# Antibody Fv design against an Immunity 22 family protein

Target, an Immunity 22 family protein from Gammaproteobacteria: MSDNKVHLWIGSNFLSEEDYMSYFELDYSTEGDIDDPNYKVRGFCRDLGIKWYDEDFIGIIPREENEVSLDILLEEAAIDEDEIKTVKAKCKSLGIKKANAMVWYADAELNIKPDSAISYNGLKYIGLFEGD

Starting Fv, heavy (HC) and light (LC) chains, each numbered sequentially: VH: DVQLQESGPSLVKPSQTLSLTCSVTGDSILRGKWSWIRKFPGNRLEYMGYVSRSGGAFYNPSLKSRISITRDTSKNQYYLDLNSVTTEDTATYYCANSLFDYWGQGTLVTVSA VL: DIVLTQSPATLSVTPGNSVSLSCRASQSVRSRLHWYQQKSHESPRLLIKFATTLESGIPSRFSGSGSGTDFTLSINSVETEDFGMYFCQQSGGPLYTFGGGTKLEIK

Predicted structure:
């Protein structure tokens, strides 16, 4: 319970499902040996500046077909209801009024410093919030 | 409720391939990681590896040349193949979900001539 | 590999007394240390996850503490159903490893 914070990304991505999901894939060609010279840091890991993340602790929320209001999108968020107003304010300050994509990651399982100025596959980093 | 069940032979001859199936009900094997663990005589546990959400596999380096973990999403099953077994591979084999809160009942595999 | 060293190897206790089991990691695993109970002919049962979090359905007499490299499982007022093997397991790196176990037995 004390470790129930999540990182949140929100934005829009209209690539095919295959292309959208490939951004989050880890390189298993070295079978988990991240120190192998052939290991490739891809996608989400590259943009976060990390080599590996635990697939059990990411939530890649199914995209909406079109952009929807933040109220609709945030119904699926794994964040405390008391955080919703703060999330909306952060989205507005980042220029996000509507979106179709959302991702969360458990803070206790990832030591990162995401950058709100970077595009993460069309999503922006919103912040760290109490999980639900 | 998630349930996992191992199935396969209980006796395998040295140099053969040990092949096991884990049947999963109550959850989709497309979610998270799905693992194989074994327990040797003398109560030593060894993590063998997993198949990931994307279908990629991670293997314990000590088994890397001999192990294969695969899945069949249409059957909601995943598999262990361990090649070139010796008597030192005699163990109880477990399948388990990603956070190890659900385990199969285990299946004893004896490698003997 | 991250080596987990459990001590003692065997712990004899009279029911009603309290005990502590140690698990030490060869390098920091932060809070990614988990505890399991395994009785004869049964599968491992998760007791404590992430060093301190009690798994749903586990009696409150079990508790976990520690971080980094030094971890403890405590059992207040041991009951006869608690006898068996106890293992720690780390998820701090891609390769998970288990400790060698502590056997809890009746004195």
């Amino acid at each position: 319970m004390s470790d129930n914070k999540v990182h949140l990304w929100i934005g829009s991505n209209f690539l095919s499902e295959e292309d959208y999901m490939s951004y989050f894939e880890l390189d298993y060609s070295t079978e988990g040996d991240i120190d192998d010279p052939n290991y490739k840091v891809r996608g989400f890991c590259r943009d976060l500046g990390i080599k590996w993340y635990d697939e059990d602790f990411i939530g890649i929320i199914p995209r909406e077909e079109n952009e929807v209001s933040l109220d609709i999108l945030l119904e699926e968020a794994a964040i405390d209801e008391d955080e919703i107003k703060t999330v909306k304010a952060k989205c507005k300050s980042l220029g996000i009024k509507k979106a179709n994509a959302m991702v969360w990651y458990a803070d206790a399982e990832l030591n990162i410093k995401p950058d709100s100025a970077i595009s993460y596959n069309g999503l922006k980093y919103i912040g760290l919030f109490e999980g639900d | 409720d998630v349930q996992l069940q191992e199935s396969g032979p209980s006796l395998v001859k040295p140099s053969q391939t040990l092949s096991l199936t884990c049947s999963v009900t109550g959850d989709s094997i497309l979610r998270g990681k799905w693992s194989w663990i074994r327990k040797f005589p003398g109560n030593r546990l060894e993590y063998m590896g997993y198949v990931s959400r994307s279908g990629g596999a991670f293997y314990n380096p000590s088994l890397k040349s001999r192990i294969s973990i695969t899945r069949d999403t249409s059957k909601n099953q995943y598999y262990l193949d361990l090649n070139s077994v010796t008597t030192e591979d005699t163990a109880t084999y477990y399948c388990a979900n990603s956070l190890f809160d659900y385990w199969g009942q285990g299946t004893l595999v004896t490698v003997s001539a | 590999d991250i080596v987990l060293t459990q001590s003692p190897a065997t712990l004899s206790v009279t029911p009603g007394n309290s005990v502590s089991l140690s698990c030490r990691a060869s390098q920091s695993v932060r809070s990614r240390l988990h505890w399991y109970q395994q009785k004869s002919h049964e599968s491992p049962r998760l007791l404590i996850k992430f060093a301190t979090t009690l798994e749903s359905g586990i009696p409150s007499r079990f508790s976990g503490s520690g971080s980094g490299t030094d971890f403890t499982l405590s059992i207040n007022s041991v009951e006869t159903e608690d006898f068996g093997m106890y293992f720690c397991q780390q998820s701090g790196g891609p390769l998970y490893t288990f400790g060698g176990g502590t056997k809890l037995e009746i004195k």

All structures and binding effects described here are predicted, and none is measured.

1. Q: How does the starting design respond to leucine in place of HC Ala57 and lysine in place of HC Tyr59, both in CDR-H2, plus phenylalanine in place of HC Leu99 in CDR-H3?

A: The variant ranks higher and becomes the parent, the best design so far. HC Tyr59 only rested against the target's Glu31, whereas lysine adds a salt bridge and a hydrogen bond between backbones. HC Phe99 extends leucine's packing from target Phe57 to Asp56. HC residue 57 remains peripheral. Charge pairing and broader packing may both help, but neither is isolated.

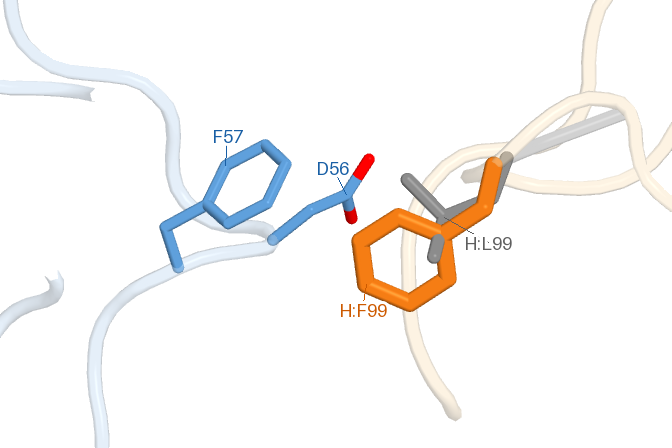
Phenylalanine in place of HC Leu99 near Asp56 and Phe57, with the old side chain gray, the new one orange and target residues blue. These views use one predicted model apiece and draw its polar contacts as dashes; some don't hold up in repeat predictions, and the text doesn't count them.

2. Q: What happens with leucine in place of HC Lys33, in CDR-H1?

A: It ranks lower. Lysine forms salt bridges with the target's Asp54 and Asp56 and a backbone hydrogen bond to Asp56; leucine merely lies against Glu55 and Asp56. New polar contacts from CDR-H2 do not compensate, suggesting that this acidic patch needs a positive partner.

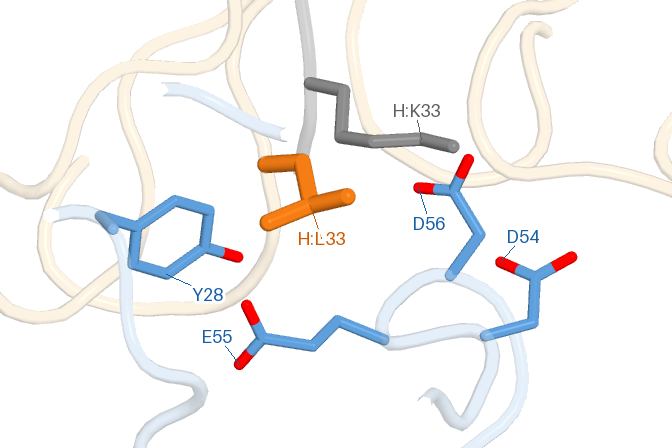
Leucine in place of HC Lys33, with target Tyr28, Asp54, Glu55 and Asp56.

3. Q: What about leucine in place of HC Tyr50 and tyrosine in place of HC Arg53, both in CDR-H2, with lysine in place of LC Thr53 in CDR-L2?

A: This ranks far lower, and no reliable binding arrangement emerges. In the parent, HC Tyr50 packs and hydrogen-bonds with target Tyr28, HC Arg53 bonds to the backbone of target Glu55, and LC Thr53 has no stable contact. The blame cannot be apportioned.

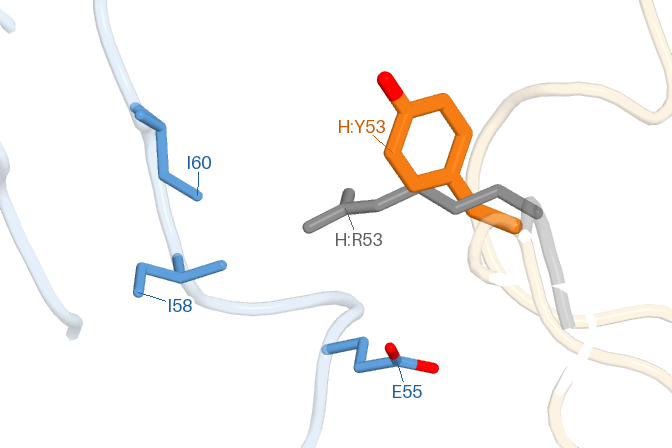
Tyrosine in place of HC Arg53, overlaid on the parent's pose, with target Glu55, Ile58 and Ile60.

4. Q: How does aspartate fare in place of HC Phe58, in CDR-H2?

A: It ranks far lower, with its placement on the target uncertain. Phenylalanine lies against the target's loop at Gly32. Aspartate probably offers too little nonpolar surface and brings negative charge to an already acidic region.

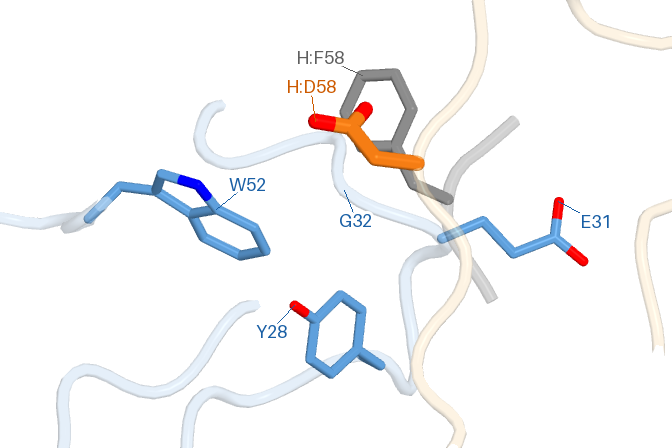
Aspartate in place of HC Phe58, with target Tyr28, Glu31, Gly32 and Trp52.

5. Q: What does leucine in place of HC Arg53 do?

A: The variant ranks lower. Leucine touches target Glu55, but its side chain cannot reproduce arginine's hydrogen bond to that backbone. HC Lys59 also loses its backbone bond with target Glu31. Nonpolar contact seems a poor substitute here.

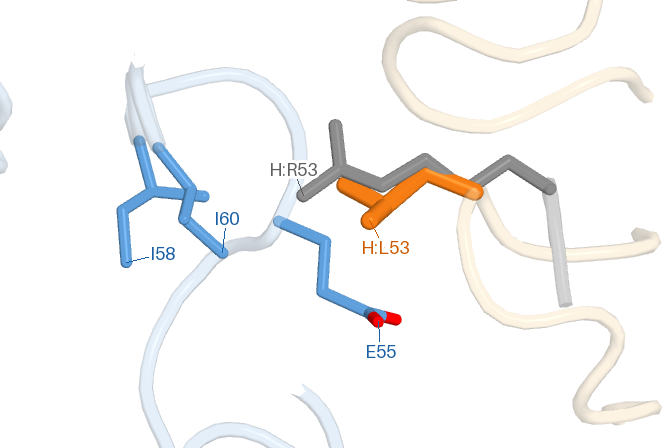
Leucine in place of HC Arg53, with target Glu55, Ile58 and Ile60.

6. Q: Does lysine in place of LC Arg32, in CDR-L1, matter?

A: It ranks higher and is carried forward. Arginine pairs with the target's Glu109. Lysine keeps that salt bridge, adds another to Asp107 and rests against Phe57. Engaging Asp107 may account for the gain.

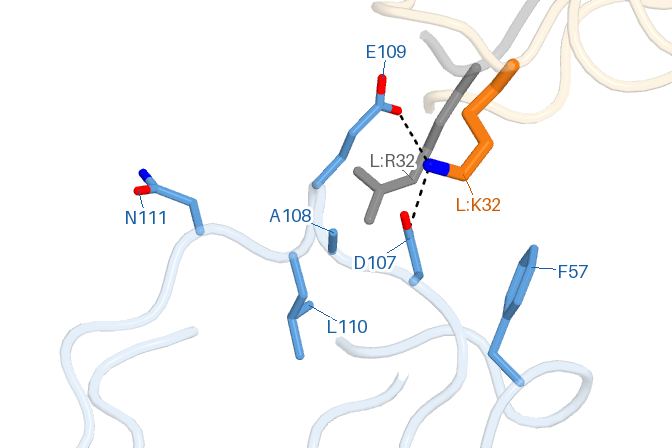
Lysine in place of LC Arg32, with target Phe57 and the stretch from Asp107 to Asn111.

7. Q: What follows from glutamine in place of HC Arg53, tyrosine in place of HC Lys59 and lysine in place of HC Phe99?

A: Together they rank far lower. HC residue 53 makes only glancing contact before and after. HC Tyr59 gives up the salt bridge and backbone bond with target Glu31, while HC Lys99 still lies on target Asp56 and Phe57, without an aromatic ring. CDR-L1 also loses hydrogen bonds to target Glu109. Any of these changes could contribute.

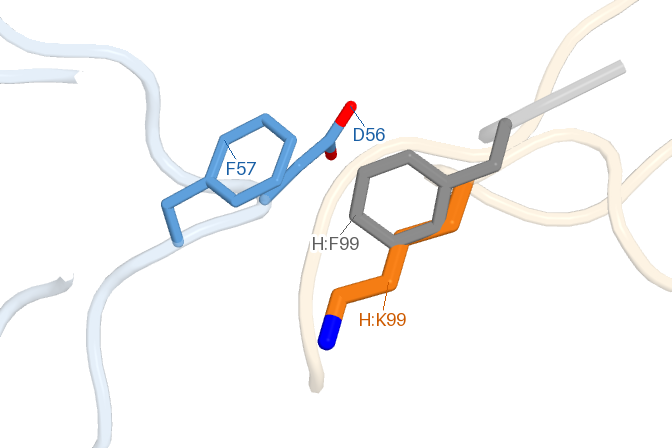
Lysine in place of HC Phe99, with target Asp56 and Phe57.

8. Q: How about aspartate in place of HC Phe99?

A: It ranks lower. Packing against the target's helical Asp56 and Phe57 gives way to a negative charge beside Asp56, and LC Lys32 loses its salt bridge to target Glu109. Repulsion and lost packing are the likely costs.

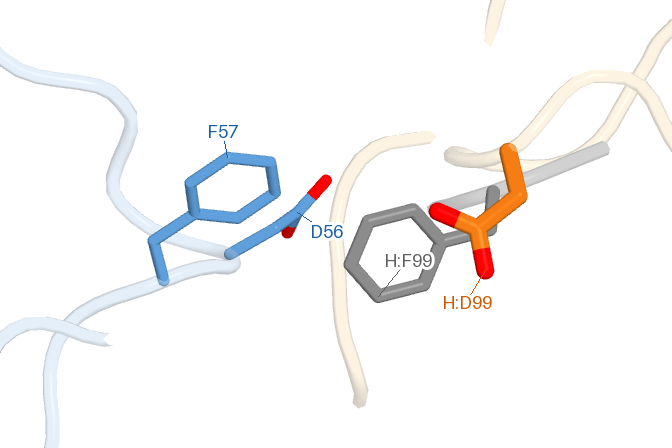
Aspartate in place of HC Phe99, with target Asp56 and Phe57.

9. Q: What comes of methionine in place of HC Phe58?

A: A higher-ranking design, which becomes the parent. Methionine keeps the contact with target Gly32 and reaches Trp52. HC Ser52 and Ser54 gain hydrogen bonds to target Glu55, and HC Lys64 to the backbone of target Thr30. A flexible nonpolar chain may let CDR-H2 settle better in this parent.

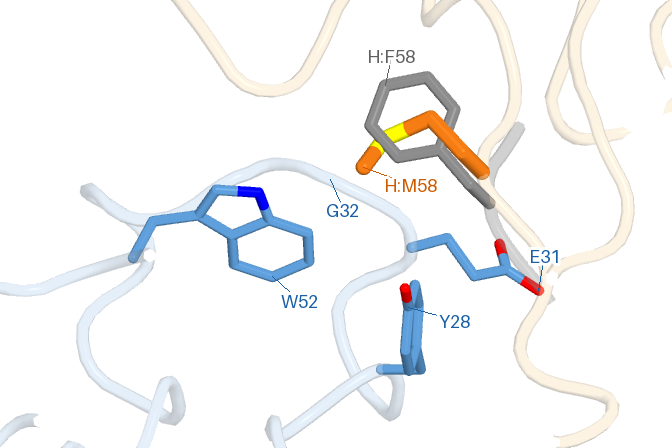
Methionine in place of HC Phe58, with target Tyr28, Glu31, Gly32 and Trp52.

10. Q: What is the effect of arginine in place of HC Ser54, in CDR-H2?

A: The ranking is essentially unchanged, so the parent stays. Serine's hydrogen bond to target Glu55 disappears, as does that of HC Ser52, and arginine only grazes target Glu25 and Glu55. The contacts do not explain why these losses cost so little.

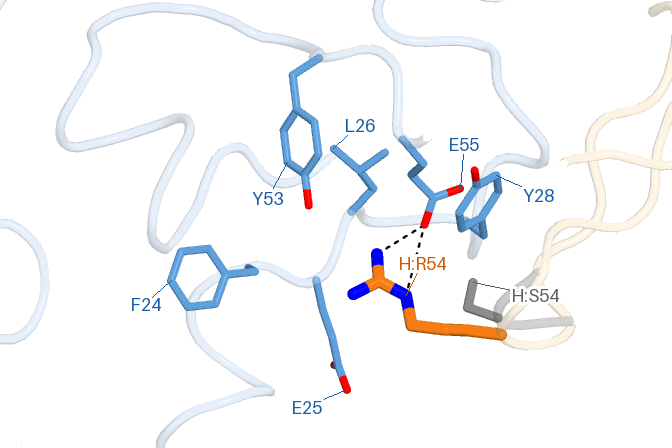
Arginine in place of HC Ser54, with target residues including Glu25, Tyr28 and Glu55.

11. Q: How does the current parent take leucine in place of HC Arg53?

A: Again it ranks lower. The bond to the target's Glu55 backbone is exchanged for packing, and HC Lys59 and Lys64 lose their bonds to the target backbone at Glu31 and Thr30. The repeat suggests that arginine helps position the whole loop.

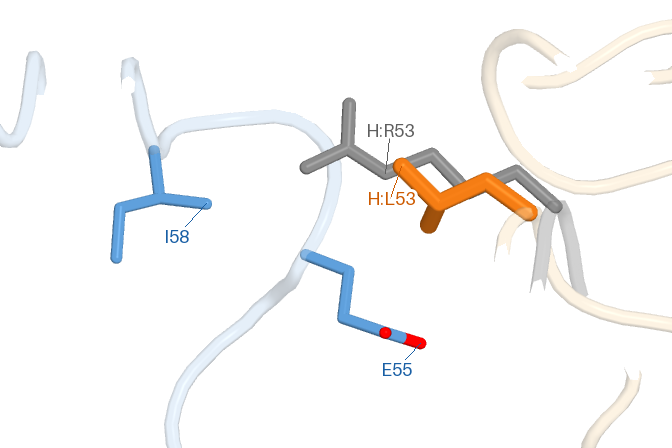
Leucine in place of HC Arg53, with target Glu55 and Ile58.

12. Q: What about lysine in place of HC Ser54 with glutamate in place of LC Pro94, in CDR-L3?

A: The pair ranks far lower. Lysine loses serine's bond to target Glu55 and only brushes Met21. Proline sits against target Ile34 and Trp52, while glutamate retains only Ile34. The LC Lys32 salt bridge to target Glu109 also breaks. Since arginine was tolerated at HC position 54, glutamate is the likelier culprit, though it is not tested alone.

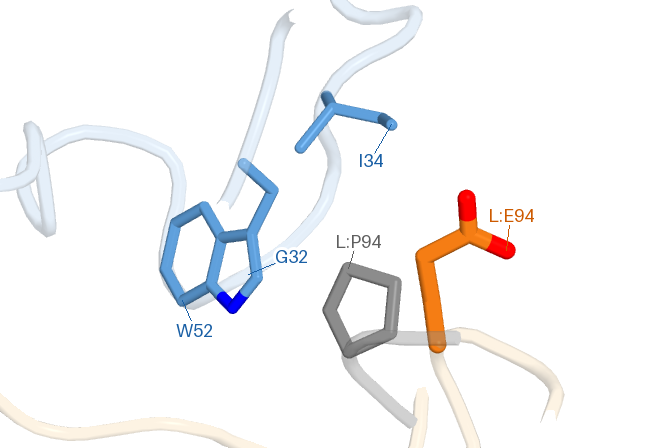
Glutamate in place of LC Pro94, with target Gly32, Ile34 and Trp52.

13. Q: What happens with arginine in place of HC Trp34, in CDR-H1?

A: It ranks higher and is kept. Neither residue makes a lasting target contact, so the effect is presumably indirect. Hydrogen bonds appear from the backbones of HC Lys33 and Ser54 to target Asp56 and Glu55, respectively, and from LC Tyr96 to target Asp54. HC Tyr50 stops packing against target Tyr28.

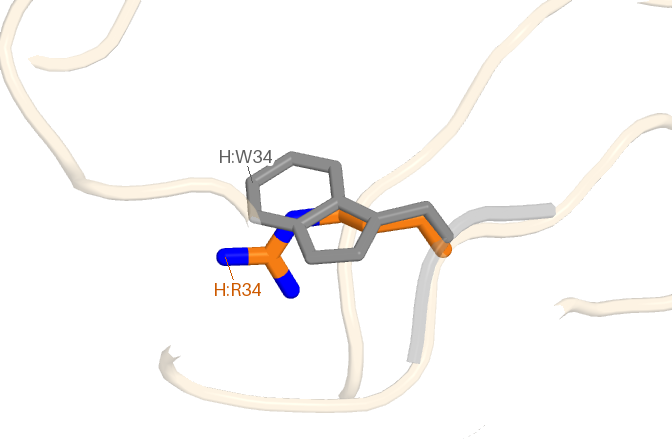
Arginine in place of HC Trp34, with no target residue near enough to draw.

14. Q: How do asparagine in place of LC Arg30, in CDR-L1, and lysine in place of LC Pro94 fare?

A: They rank lower. Asparagine still touches target Glu109 but loses arginine's bond to its backbone. Lysine keeps contact with target Ile34 and gains a salt bridge to Asp35, yet leaves Trp52. LC Tyr96 also releases target Asp54. The added charge pair apparently cannot offset these losses.

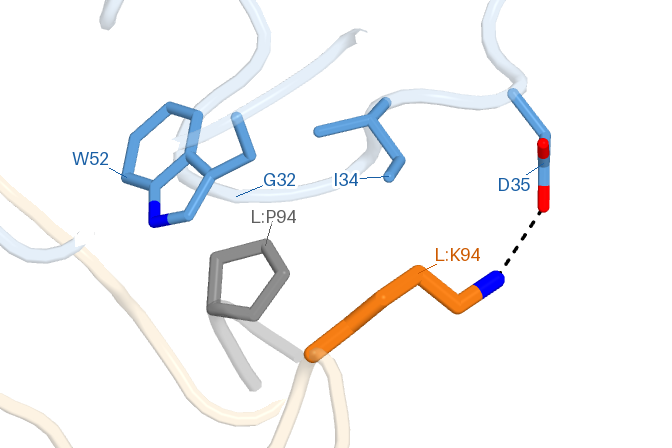
Lysine in place of LC Pro94, with target Gly32, Ile34, Asp35 and Trp52.

15. Q: What results from serine in place of HC Tyr50 and tyrosine in place of LC Lys32?

A: This variant ranks higher and becomes the parent. HC Tyr50 by now only skims target Trp52, and serine makes no stable contact. LC Tyr32 replaces the salt bridge to target Asp107 with a hydrogen bond and packing. LC Leu95 gains contact with target Gly32, while CDR-L1 loses contacts with target Glu109. Either mutation may drive the gain, but a charge at LC position 32 seems dispensable.

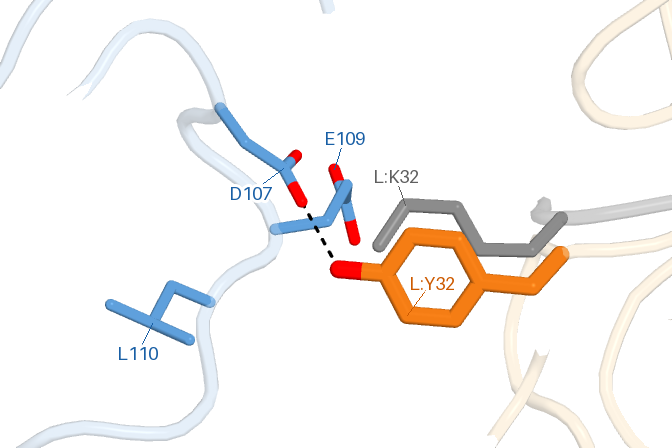
Tyrosine in place of LC Lys32, with target Asp107, Glu109 and Leu110.

16. Q: What about phenylalanine in place of HC Met58, restoring the starting residue?

A: It ranks about level, and methionine stays. Both lie against target Tyr28, and phenylalanine adds Trp52. LC Tyr32 gains contacts, but the HC Lys33 salt bridge to target Asp56 and the HC Arg53 bond to the target's Ile58 backbone vanish. Methionine's earlier advantage appears to depend on its surroundings.

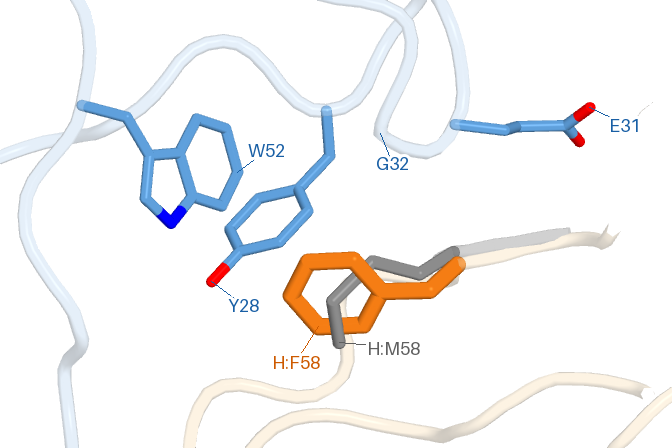
Phenylalanine in place of HC Met58, with target Tyr28, Glu31, Gly32 and Trp52.

17. Q: What follows from glycine in place of HC Ser54, lysine in place of HC Phe99 and glycine in place of LC Tyr96, in CDR-L3?

A: The combination ranks lower. None of the new residues holds a target contact. Serine's bonds to target Glu55, phenylalanine's packing on Asp56 and Phe57, and tyrosine's slight touch on Asp54 all go, along with the HC Lys33 salt bridge to target Asp56. The individual costs cannot be separated.

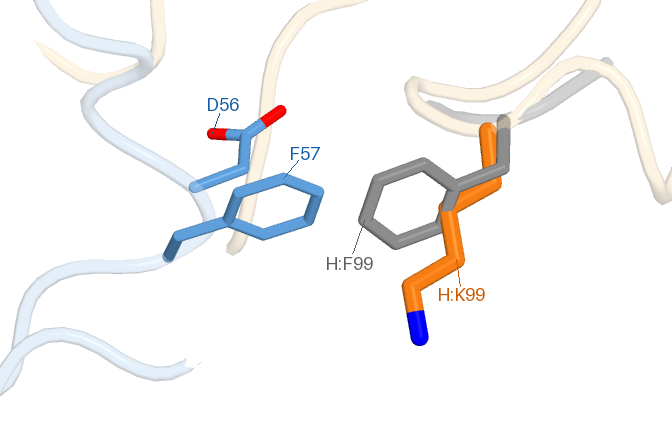
Lysine in place of HC Phe99, with target Asp56 and Phe57.

The best design is variant 15, which ranks far higher than the start and has a confidently predicted interface. It carries HC Arg34, Ser50, Leu57, Met58, Lys59 and Phe99, plus LC Tyr32.

Final sequence: VH: DVQLQESGPSLVKPSQTLSLTCSVTGDSILRGKRSWIRKFPGNRLEYMGSVSRSGGLMKNPSLKSRISITRDTSKNQYYLDLNSVTTEDTATYYCANSFFDYWGQGTLVTVSA VL: DIVLTQSPATLSVTPGNSVSLSCRASQSVRSYLHWYQQKSHESPRLLIKFATTLESGIPSRFSGSGSGTDFTLSINSVETEDFGMYFCQQSGGPLYTFGGGTKLEIK

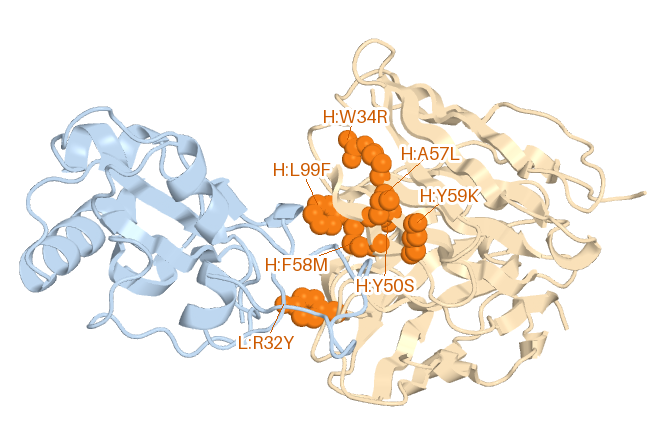
The final complex, with the target pale blue, the binder pale orange and side chains that differ from the start as orange spheres.

The predictions favor positive and hydrogen-bonding side chains against this target's acidic residues: HC Lys33 for Asp54 and Asp56, HC Lys59 for Glu31, and HC Arg53 for the backbone of Glu55 and Ile58. HC Ser52 and Ser54 add bonds to Glu55, though position 54 tolerates arginine. LC Tyr32 suits target Asp107, and HC Arg34 seems to help indirectly.

They also favor nonpolar packing: methionine or phenylalanine at HC position 58 beside target Tyr28, HC Phe99 and LC Phe50 on target Phe57, and LC Pro94 and Leu95 along target Gly32 to Ile34, with the proline reaching Trp52. They disfavor aspartate at HC positions 58 and 99 and leucine at HC positions 33 and 53. Lysine at HC position 99 and charged residues at LC position 94 also look unpromising, although these appear only alongside other mutations.